Q: The target is a tetratricopeptide repeat-containing protein from Rhodobacterales: MRTLLLSAALILPAAAFAASSDDSSEPATTETTTECTDGMVWSDDAQACVAPEDSSMNDDRRYRAVRELAHAGRYDDALRVLAAMSDPQDDRVLTYLGFIHRQQGETELGFAYYRKAIAANPDNLLARSYMGQGFVDEGRLQEAYAQLVEIRTRGGAGGWPEVALRRAIETGVTTSY

The starting minibinder is: EMSLAEQFFEALDNKDKKAMQELKEAIEKELEAARRERRASGGADPDDPYAGMSREERNEMQDLEMMAKAFARFLRQ

Modelled complex:
């Protein structure tokens, strides 16, 4: 009877693409961008937009909101949420400071923040991917490729950081989000 | 003596379209030969284009594909 599906269940690596919460997938869109303004963040507990400093928030929720807001181009809102993070030297904070400053044309400051994020956590694959995409924007493709190799070496093959950087090298299109 | 990656970056830096075209053609021949060999050995899997490859083989094939696509982009400019 159960021949089972053998099925093996297919333990697919695709799980790495779950949109909900980690750096190995693209940021999700939630009510934070569709319902909230002025650096406010959607709180499921409150069913409302709350200040990023609100007691219902923790740093993981703040970080997810930063990712969402930054990818929506809402940089001032993302910066307000970043300012509420508990540790301003957190590699995730430094990563998105690098992203936002690069998107705003402050290229050298963006790279400086990416390097700080990587110094704080050498396995921050998203920071490596964004730095590599910055290298593509500057025509520094060898340095972009070096980051692709670092991402693969650190176990990031197939995840969003690797896919995004590879696409940027192939096409020249970086995150124009 | 230069690696493929070094040749790729040198051609791009020099904006040498003739070298880009020649390297792209060489890369495409290598990709086709590798695909043909996989089909002949029974290793091809339509659900995983890299099935059965070592990590190094997978990285090399992905890099060849990436380089050919990047050359195609620069040659269109």
């Amino acid at each position: 009877m159960r021949t089972l599906l053998l099925s093996a269940a297919l333990i697919l690596p695709a799980a790495a693409f779950a949109a909900s919460s980690d750096d190995s997938s693209e940021p999700a869109t939630t009510e934070t961008t569709t319902e909230c303004t002025d650096g406010m963040v959607w709180s499921d507990d409150a069913q409302a937009c709350v200040a990023p400093e609100d007691s219902s928030m923790n740093d993981d929720r703040r970080y997810r909101a930063v990712r969402e807001l930054a990818h929506a181009g809402r940089y001032d809102d993302a910066l307000r949420v970043l300012a509420a993070m508990s540790d301003p030297q957190d590699d995730r904070v430094l990563t998105y400071l690098g992203f936002i400053h690069r998107q705003q044309g402050e290229t050298e400051l963006g790279f400086a923040y990416y390097r700080k994020a990587i110094a704080a956590n050498p396995d921050n694959l998203l920071a490596r991917s964004y730095m590599g995409q910055g290298f593509v924007d500057e025509g520094r493709l060898q340095e972009a490729y070096a980051q692709l190799v670092e991402i693969r070496t650190r176990g990031g093959a197939g995840g969003w950081p690797e896919v995004a950087l590879r696409r940027a090298i192939e096409t020249g299109v970086t995150t124009s989000y | 003596e230069m690696s493929l990656a070094e040749q790729f970056f040198e051609a791009l830096d020099n904006k040498d379209k003739k070298a880009m075209q020649e390297l792209k053609e060489a890369i495409e021949k290598e990709l086709e030969a590798a695909r043909r060999e996989r089909r002949a050995s029974g290793g091809a899997d339509p659900d995983d284009p890299y099935a059965g490859m070592s990590r190094e083989e997978r990285n090399e094939m992905q890099d060849l594909e990436m380089m050919a696509k990047a050359f195609a982009r620069f040659l269109r400019q």

A: All structures and binding outcomes here come from computation, not from measurement.

Q: The first mutant changes the binder's methionine 66 to glutamine. What does the methionine touch, and what happens?

A: Met66, on helix 3, lies against the target's Tyr145, Leu148, Arg166, Ile169 and Glu170. The mutant is a far poorer predicted binder, with no reliable placement on the target. A polar amide probably suits this largely greasy patch badly.

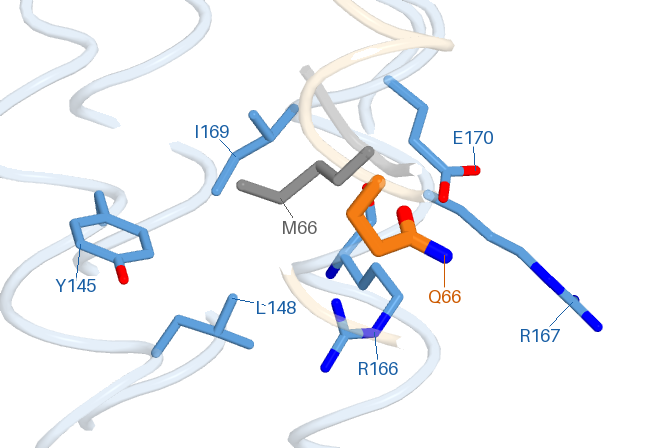
Methionine 66 to glutamine near Tyr145, Leu148 and Ile169, with the old side chain gray, the new one orange and target residues blue. These views use one predicted model apiece and draw its polar contacts as dashes; only those that persist from model to model count as bonds in the text.

Q: What about aspartate 63 to tryptophan?

A: Asp63 rests on the target's Tyr145, hydrogen-bonds to it and forms a salt bridge with Arg152. Predicted binding is far poorer, and the docking is uncertain. Tryptophan lacks the charge and may be too bulky.

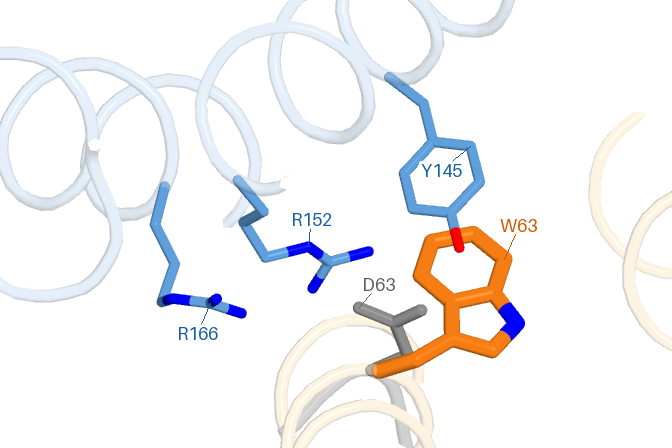
Aspartate 63 to tryptophan, beside the target's Tyr145 and Arg152.

Q: And asparagine 59 to lysine, lysine 69 to asparagine and alanine 70 to leucine together?

A: Asn59 touches the target's Arg152, Lys69 meets Glu170, and Ala70 grazes Ile169 and Glu170. This is a much poorer predicted binder, without a dependable pose. Lysine might repel Arg152, but the three effects cannot be separated.

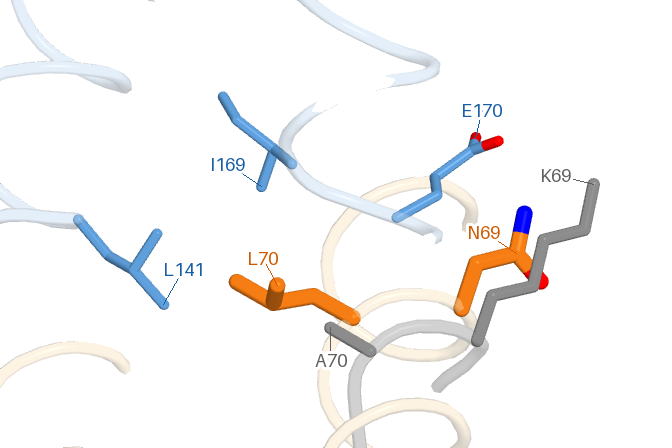
Alanine 70 to leucine and lysine 69 to asparagine, near the target's Ile169 and Glu170.

Q: How about arginine 58 to tyrosine with lysine 69 to glycine?

A: Arg58 has no lasting target contact, while Lys69 leans on Glu170. The pair makes a better predicted binder and becomes the working design. Tyr58 lies against the target's loop residues Ala157 and Gly158 and hydrogen-bonds to Glu162 and Arg166. Gly69 only brushes Glu170, and the binder's Ala5 and Met67 now reach Tyr145. The tyrosine's contacts plausibly explain the gain, though glycine may contribute.

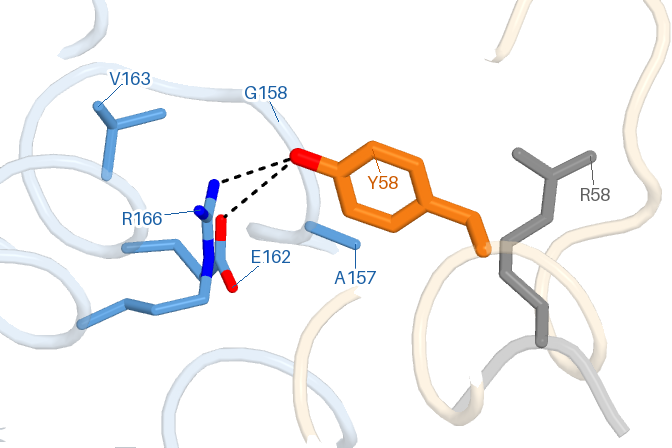
Arginine 58 to tyrosine, with the target's Ala157, Gly158, Glu162 and Arg166.

Q: Suppose aspartate 63 goes to asparagine and glycine 69 to leucine?

A: Asp63 holds the target's Tyr145 and Arg152; Gly69 hardly meets Glu170. The result is a far poorer predicted binder with no convincing pose. Asparagine, like tryptophan, removes the negative charge, suggesting that the salt bridge matters, although leucine could share the blame.

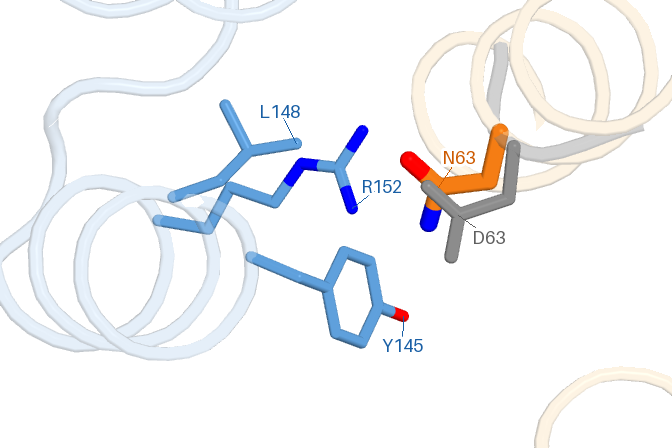
Aspartate 63 to asparagine, near the target's Tyr145 and Arg152.

Q: What does alanine 5 to isoleucine do?

A: Ala5, on helix 1, touches the target's Tyr145. This mutant is a better predicted binder and takes over as the working design. Ile5 keeps that contact as the binder shifts, while its Met66 leaves Leu148 and its Met67 leaves Tyr145. The larger hydrophobic side chain may cover the aromatic ring more fully.

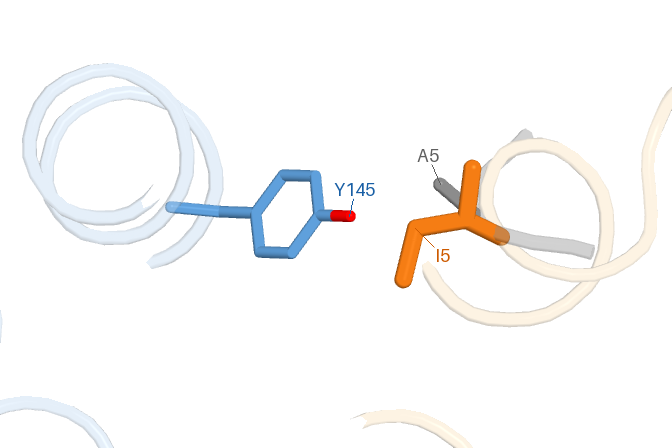
Alanine 5 to isoleucine, beside the target's Tyr145.

Q: And glutamine 7 to arginine with methionine 61 to leucine?

A: Neither original residue touches the target consistently. Predicted binding is about the same, so the working design stays. The new side chains find no regular partner either, which probably explains it.

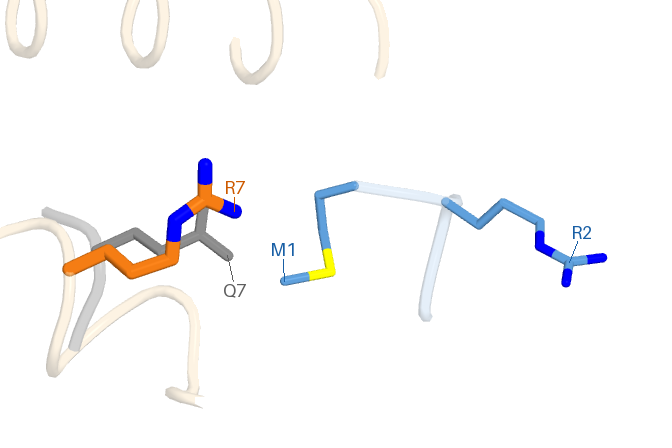
Glutamine 7 to arginine, with the target's Met1 and Arg2.

Q: What of methionine 61 to phenylalanine, methionine 66 to isoleucine and phenylalanine 74 to methionine?

A: Met61 is outside the interface, Met66 contacts the target's Tyr145, Arg166, Ile169 and Glu170, and Phe74 covers Leu141. Together they give a far poorer predicted binder that cannot be placed reliably. Branched isoleucine may fit worse than flexible methionine, but no replacement is isolated.

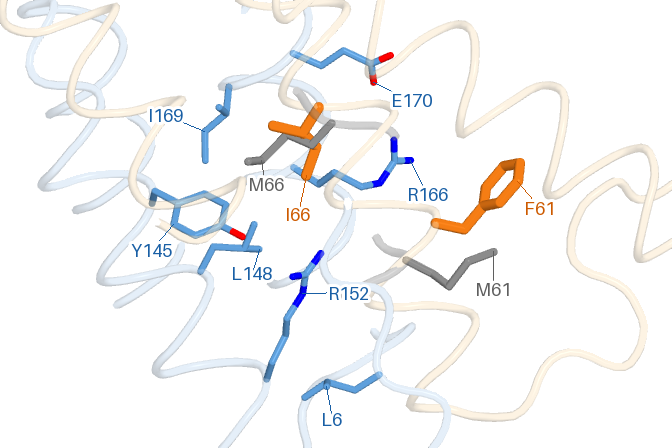
Methionine 66 to isoleucine and methionine 61 to phenylalanine, with the target's Tyr145, Arg166 and Ile169.

Q: How do methionine 53 to leucine, asparagine 59 to isoleucine and glutamine 62 to threonine fare?

A: Met53, in a loop, has no stable target contact. Asn59 touches and hydrogen-bonds to the target's Arg152, and Gln62 does likewise with Arg166. The mutant is a better predicted binder and is carried forward. In a shifted pose, Leu53 remains unengaged, Ile59 lies along Arg152, and Thr62 hydrogen-bonds to Arg152 while touching Arg166. The binder's Tyr58 also settles against Glu162. Closer packing around the arginines may be the shared benefit.

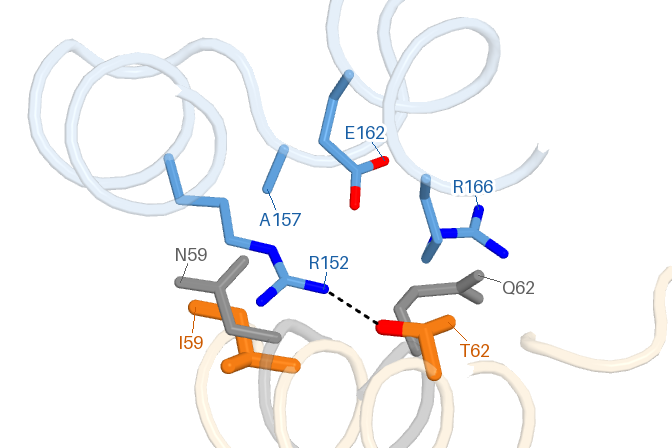
Glutamine 62 to threonine and asparagine 59 to isoleucine, near the target's Arg152 and Arg166.

Q: What happens with phenylalanine 9 to arginine and arginine 73 to alanine?

A: Phe9 sits on the target's Leu141, Gln142 and Tyr145. Arg73 hydrogen-bonds to the backbone of Ile169, Glu170 and Thr171 and touches Thr171 and Gly172. Predicted binding is far poorer. Arg9 finds no partner, and Ala73 only skims the target. The binder moves: its Tyr58 loses hydrogen bonds to Gly158 and Arg166, its Phe74 leaves Leu141, and its Glu65 nears the like-charged Glu170. Two anchors have probably gone at once.

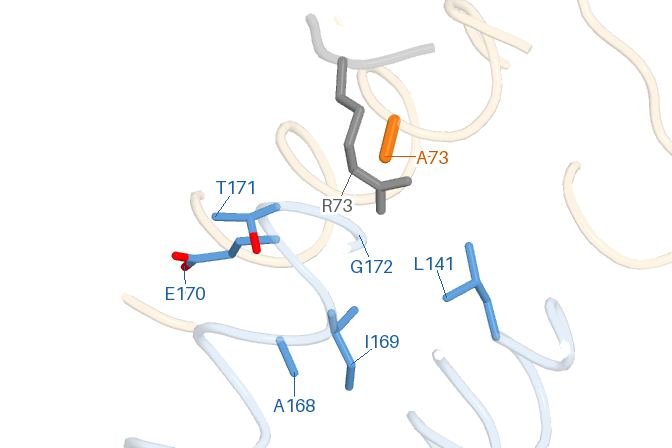
Arginine 73 to alanine, by the target's Ile169, Glu170, Thr171 and Gly172.

Q: And tyrosine 50 to histidine?

A: This loop tyrosine just grazes the target's Arg166. The mutant is a comparable predicted binder and is not kept. The pose shifts and His50 makes no lasting contact, so the original touch seems dispensable.

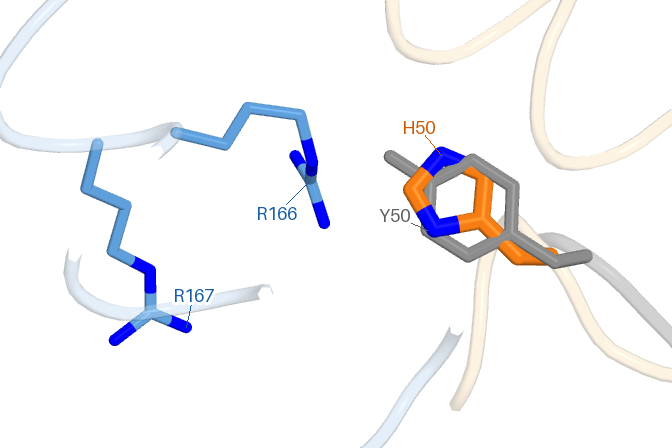
Tyrosine 50 to histidine, near the target's Arg166 and Arg167.

Q: What about leucine 12 to alanine, tyrosine 50 to leucine and alanine 70 to arginine?

A: Leu12 and Tyr50 lightly touch the target's Leu141 and Arg166, respectively, and Ala70 shares a backbone hydrogen bond with Glu170. This is a poorer predicted binder. Ala12 and Leu50 stay marginal, while Arg70 meets Leu141 and Glu170 and bonds to Ile169's backbone. As the binder shifts, its Phe9 and Asp13 gain contacts, but its Tyr58 stops packing against Gly158 and its Arg73 loses bonds to Ile169 and Glu170. Arg70 may be displacing a more useful partner.

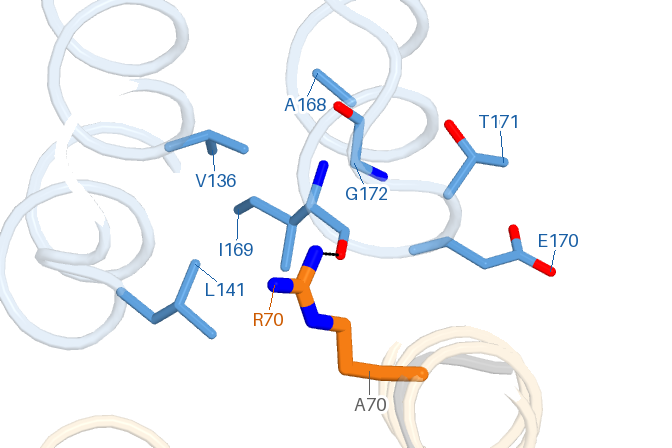
Alanine 70 to arginine, with the target's Leu141, Ile169 and Glu170.

Q: And isoleucine 5 to valine, glutamate 65 to serine and alanine 70 to glutamate?

A: Ile5 rests on the target's Tyr145, Glu65 scarcely reaches Glu170, and Ala70 bonds to Glu170's backbone. A far poorer predicted binder results, with no trustworthy pose. Repulsion between Glu70 and the target's Glu170 is one possible cause, and reduced cover of Tyr145 another.

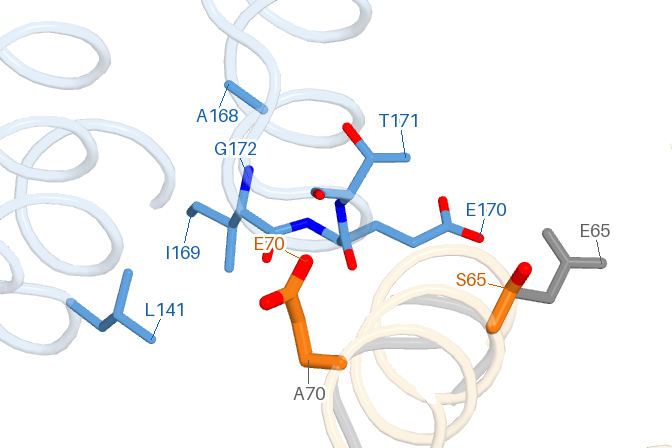
Alanine 70 to glutamate and glutamate 65 to serine, near the target's Glu170.

Q: How does glycine 69 to asparagine with alanine 70 to valine compare?

A: Gly69 brushes the target's Glu170, and Ala70 has its backbone bond there. Predicted binding is essentially unchanged, and the working design stands. Both new residues touch Glu170 and Val70 also meets Ile169, but the shifted binder's Arg73 leaves Gly172. Gains and losses may cancel.

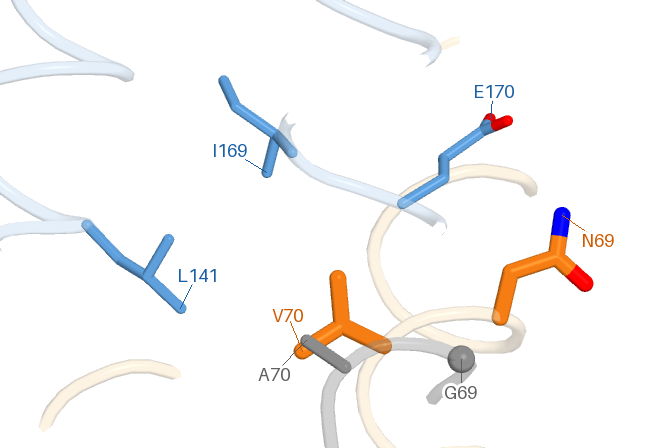
Alanine 70 to valine and glycine 69 to asparagine, beside the target's Ile169 and Glu170.

Q: What about threonine 62 to isoleucine with glutamate 65 to arginine?

A: Thr62 hydrogen-bonds to the target's Arg152 and touches Arg166, while Glu65 is just within reach of Glu170. The mutant is a much poorer predicted binder whose position is unresolved. Isoleucine lacks the bonding hydroxyl, and another arginine may be unwelcome near the target's own.

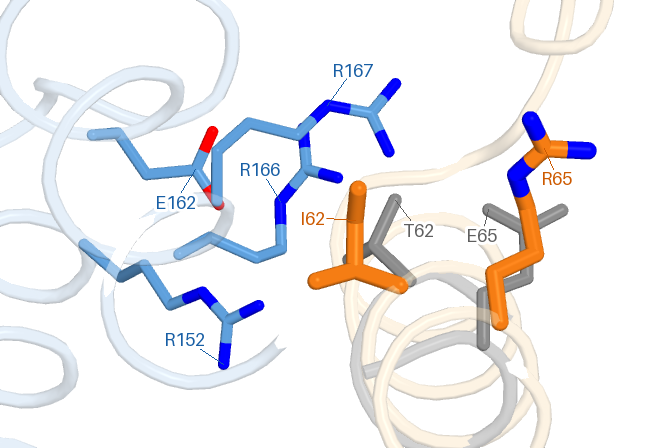
Threonine 62 to isoleucine and glutamate 65 to arginine, near the target's Arg152 and Arg166.

Q: And tyrosine 58 to arginine?

A: Tyr58 packs against the target's Ala157, Gly158 and Glu162, with hydrogen bonds to Glu162, Arg166 and Gly158's backbone. Restoring arginine gives a far poorer predicted binder. The pose moves and Arg58 holds nothing consistently, supporting tyrosine's part in the earlier gain.

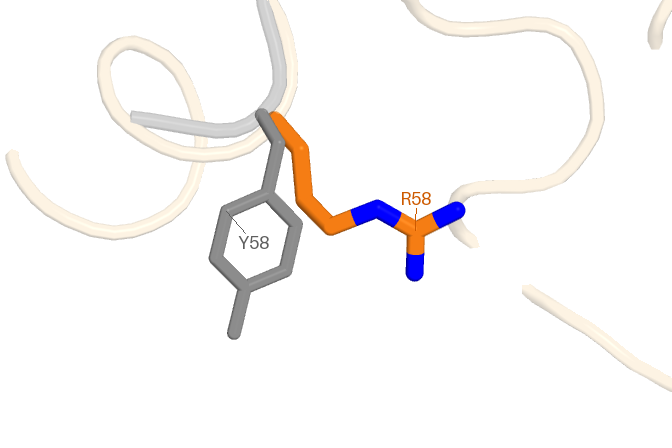
Tyrosine 58 to arginine, with no target residue near enough to draw.

Q: What about tyrosine 58 to leucine?

A: This gives up the same loop contacts and hydrogen bonds, and is also a far poorer predicted binder. Leu58 finds no steady partner, and the displaced binder loses its Ala70 bond to the target's Glu170. Hydrophobicity alone seems insufficient; the ring and hydroxyl probably work together.

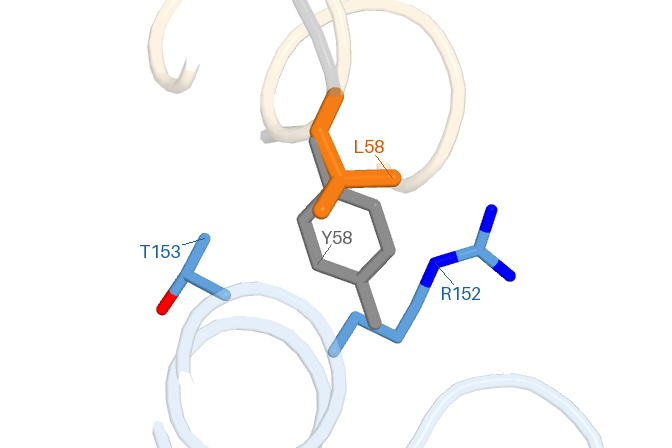
Tyrosine 58 to leucine, with the target's Arg152 and Thr153.

Q: Which design is best overall?

A: The working design carries Ile5, Leu53, Tyr58, Ile59, Thr62 and Gly69. It is a far better predicted binder than the start, with a confidently modelled interface: EMSLIEQFFEALDNKDKKAMQELKEAIEKELEAARRERRASGGADPDDPYAGLSREEYIEMTDLEMMAGAFARFLRQ

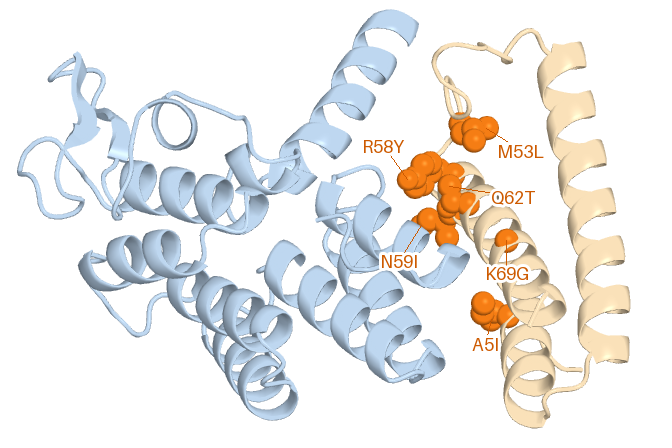
The final complex, with the target pale blue, the binder pale orange and the changed side chains as orange spheres.

Q: What does this target want from a binder?

A: The predictions favor hydrophobic cover for the target's Leu141, Tyr145 and Ile169, supplied by the binder's Ile5, Phe9, Met66 and Phe74. They favor tyrosine at 58, reaching the target's Gly158 loop, Glu162 and Arg166. Around the target's Arg152, they favor an acid at 63, a small hydrogen-bonding residue at 62 and isoleucine at 59. Arg73 binds the target's backbone from Ile169 to Thr171, and a small uncharged residue at 70 appears to leave it room.

The clearest things to avoid are glutamine at 66, tryptophan at 63, and arginine or leucine at 58. Charges at 9 or 70 also look unfavorable, though that evidence, like the case for 59, 62, 73 and 74, comes from combined replacements.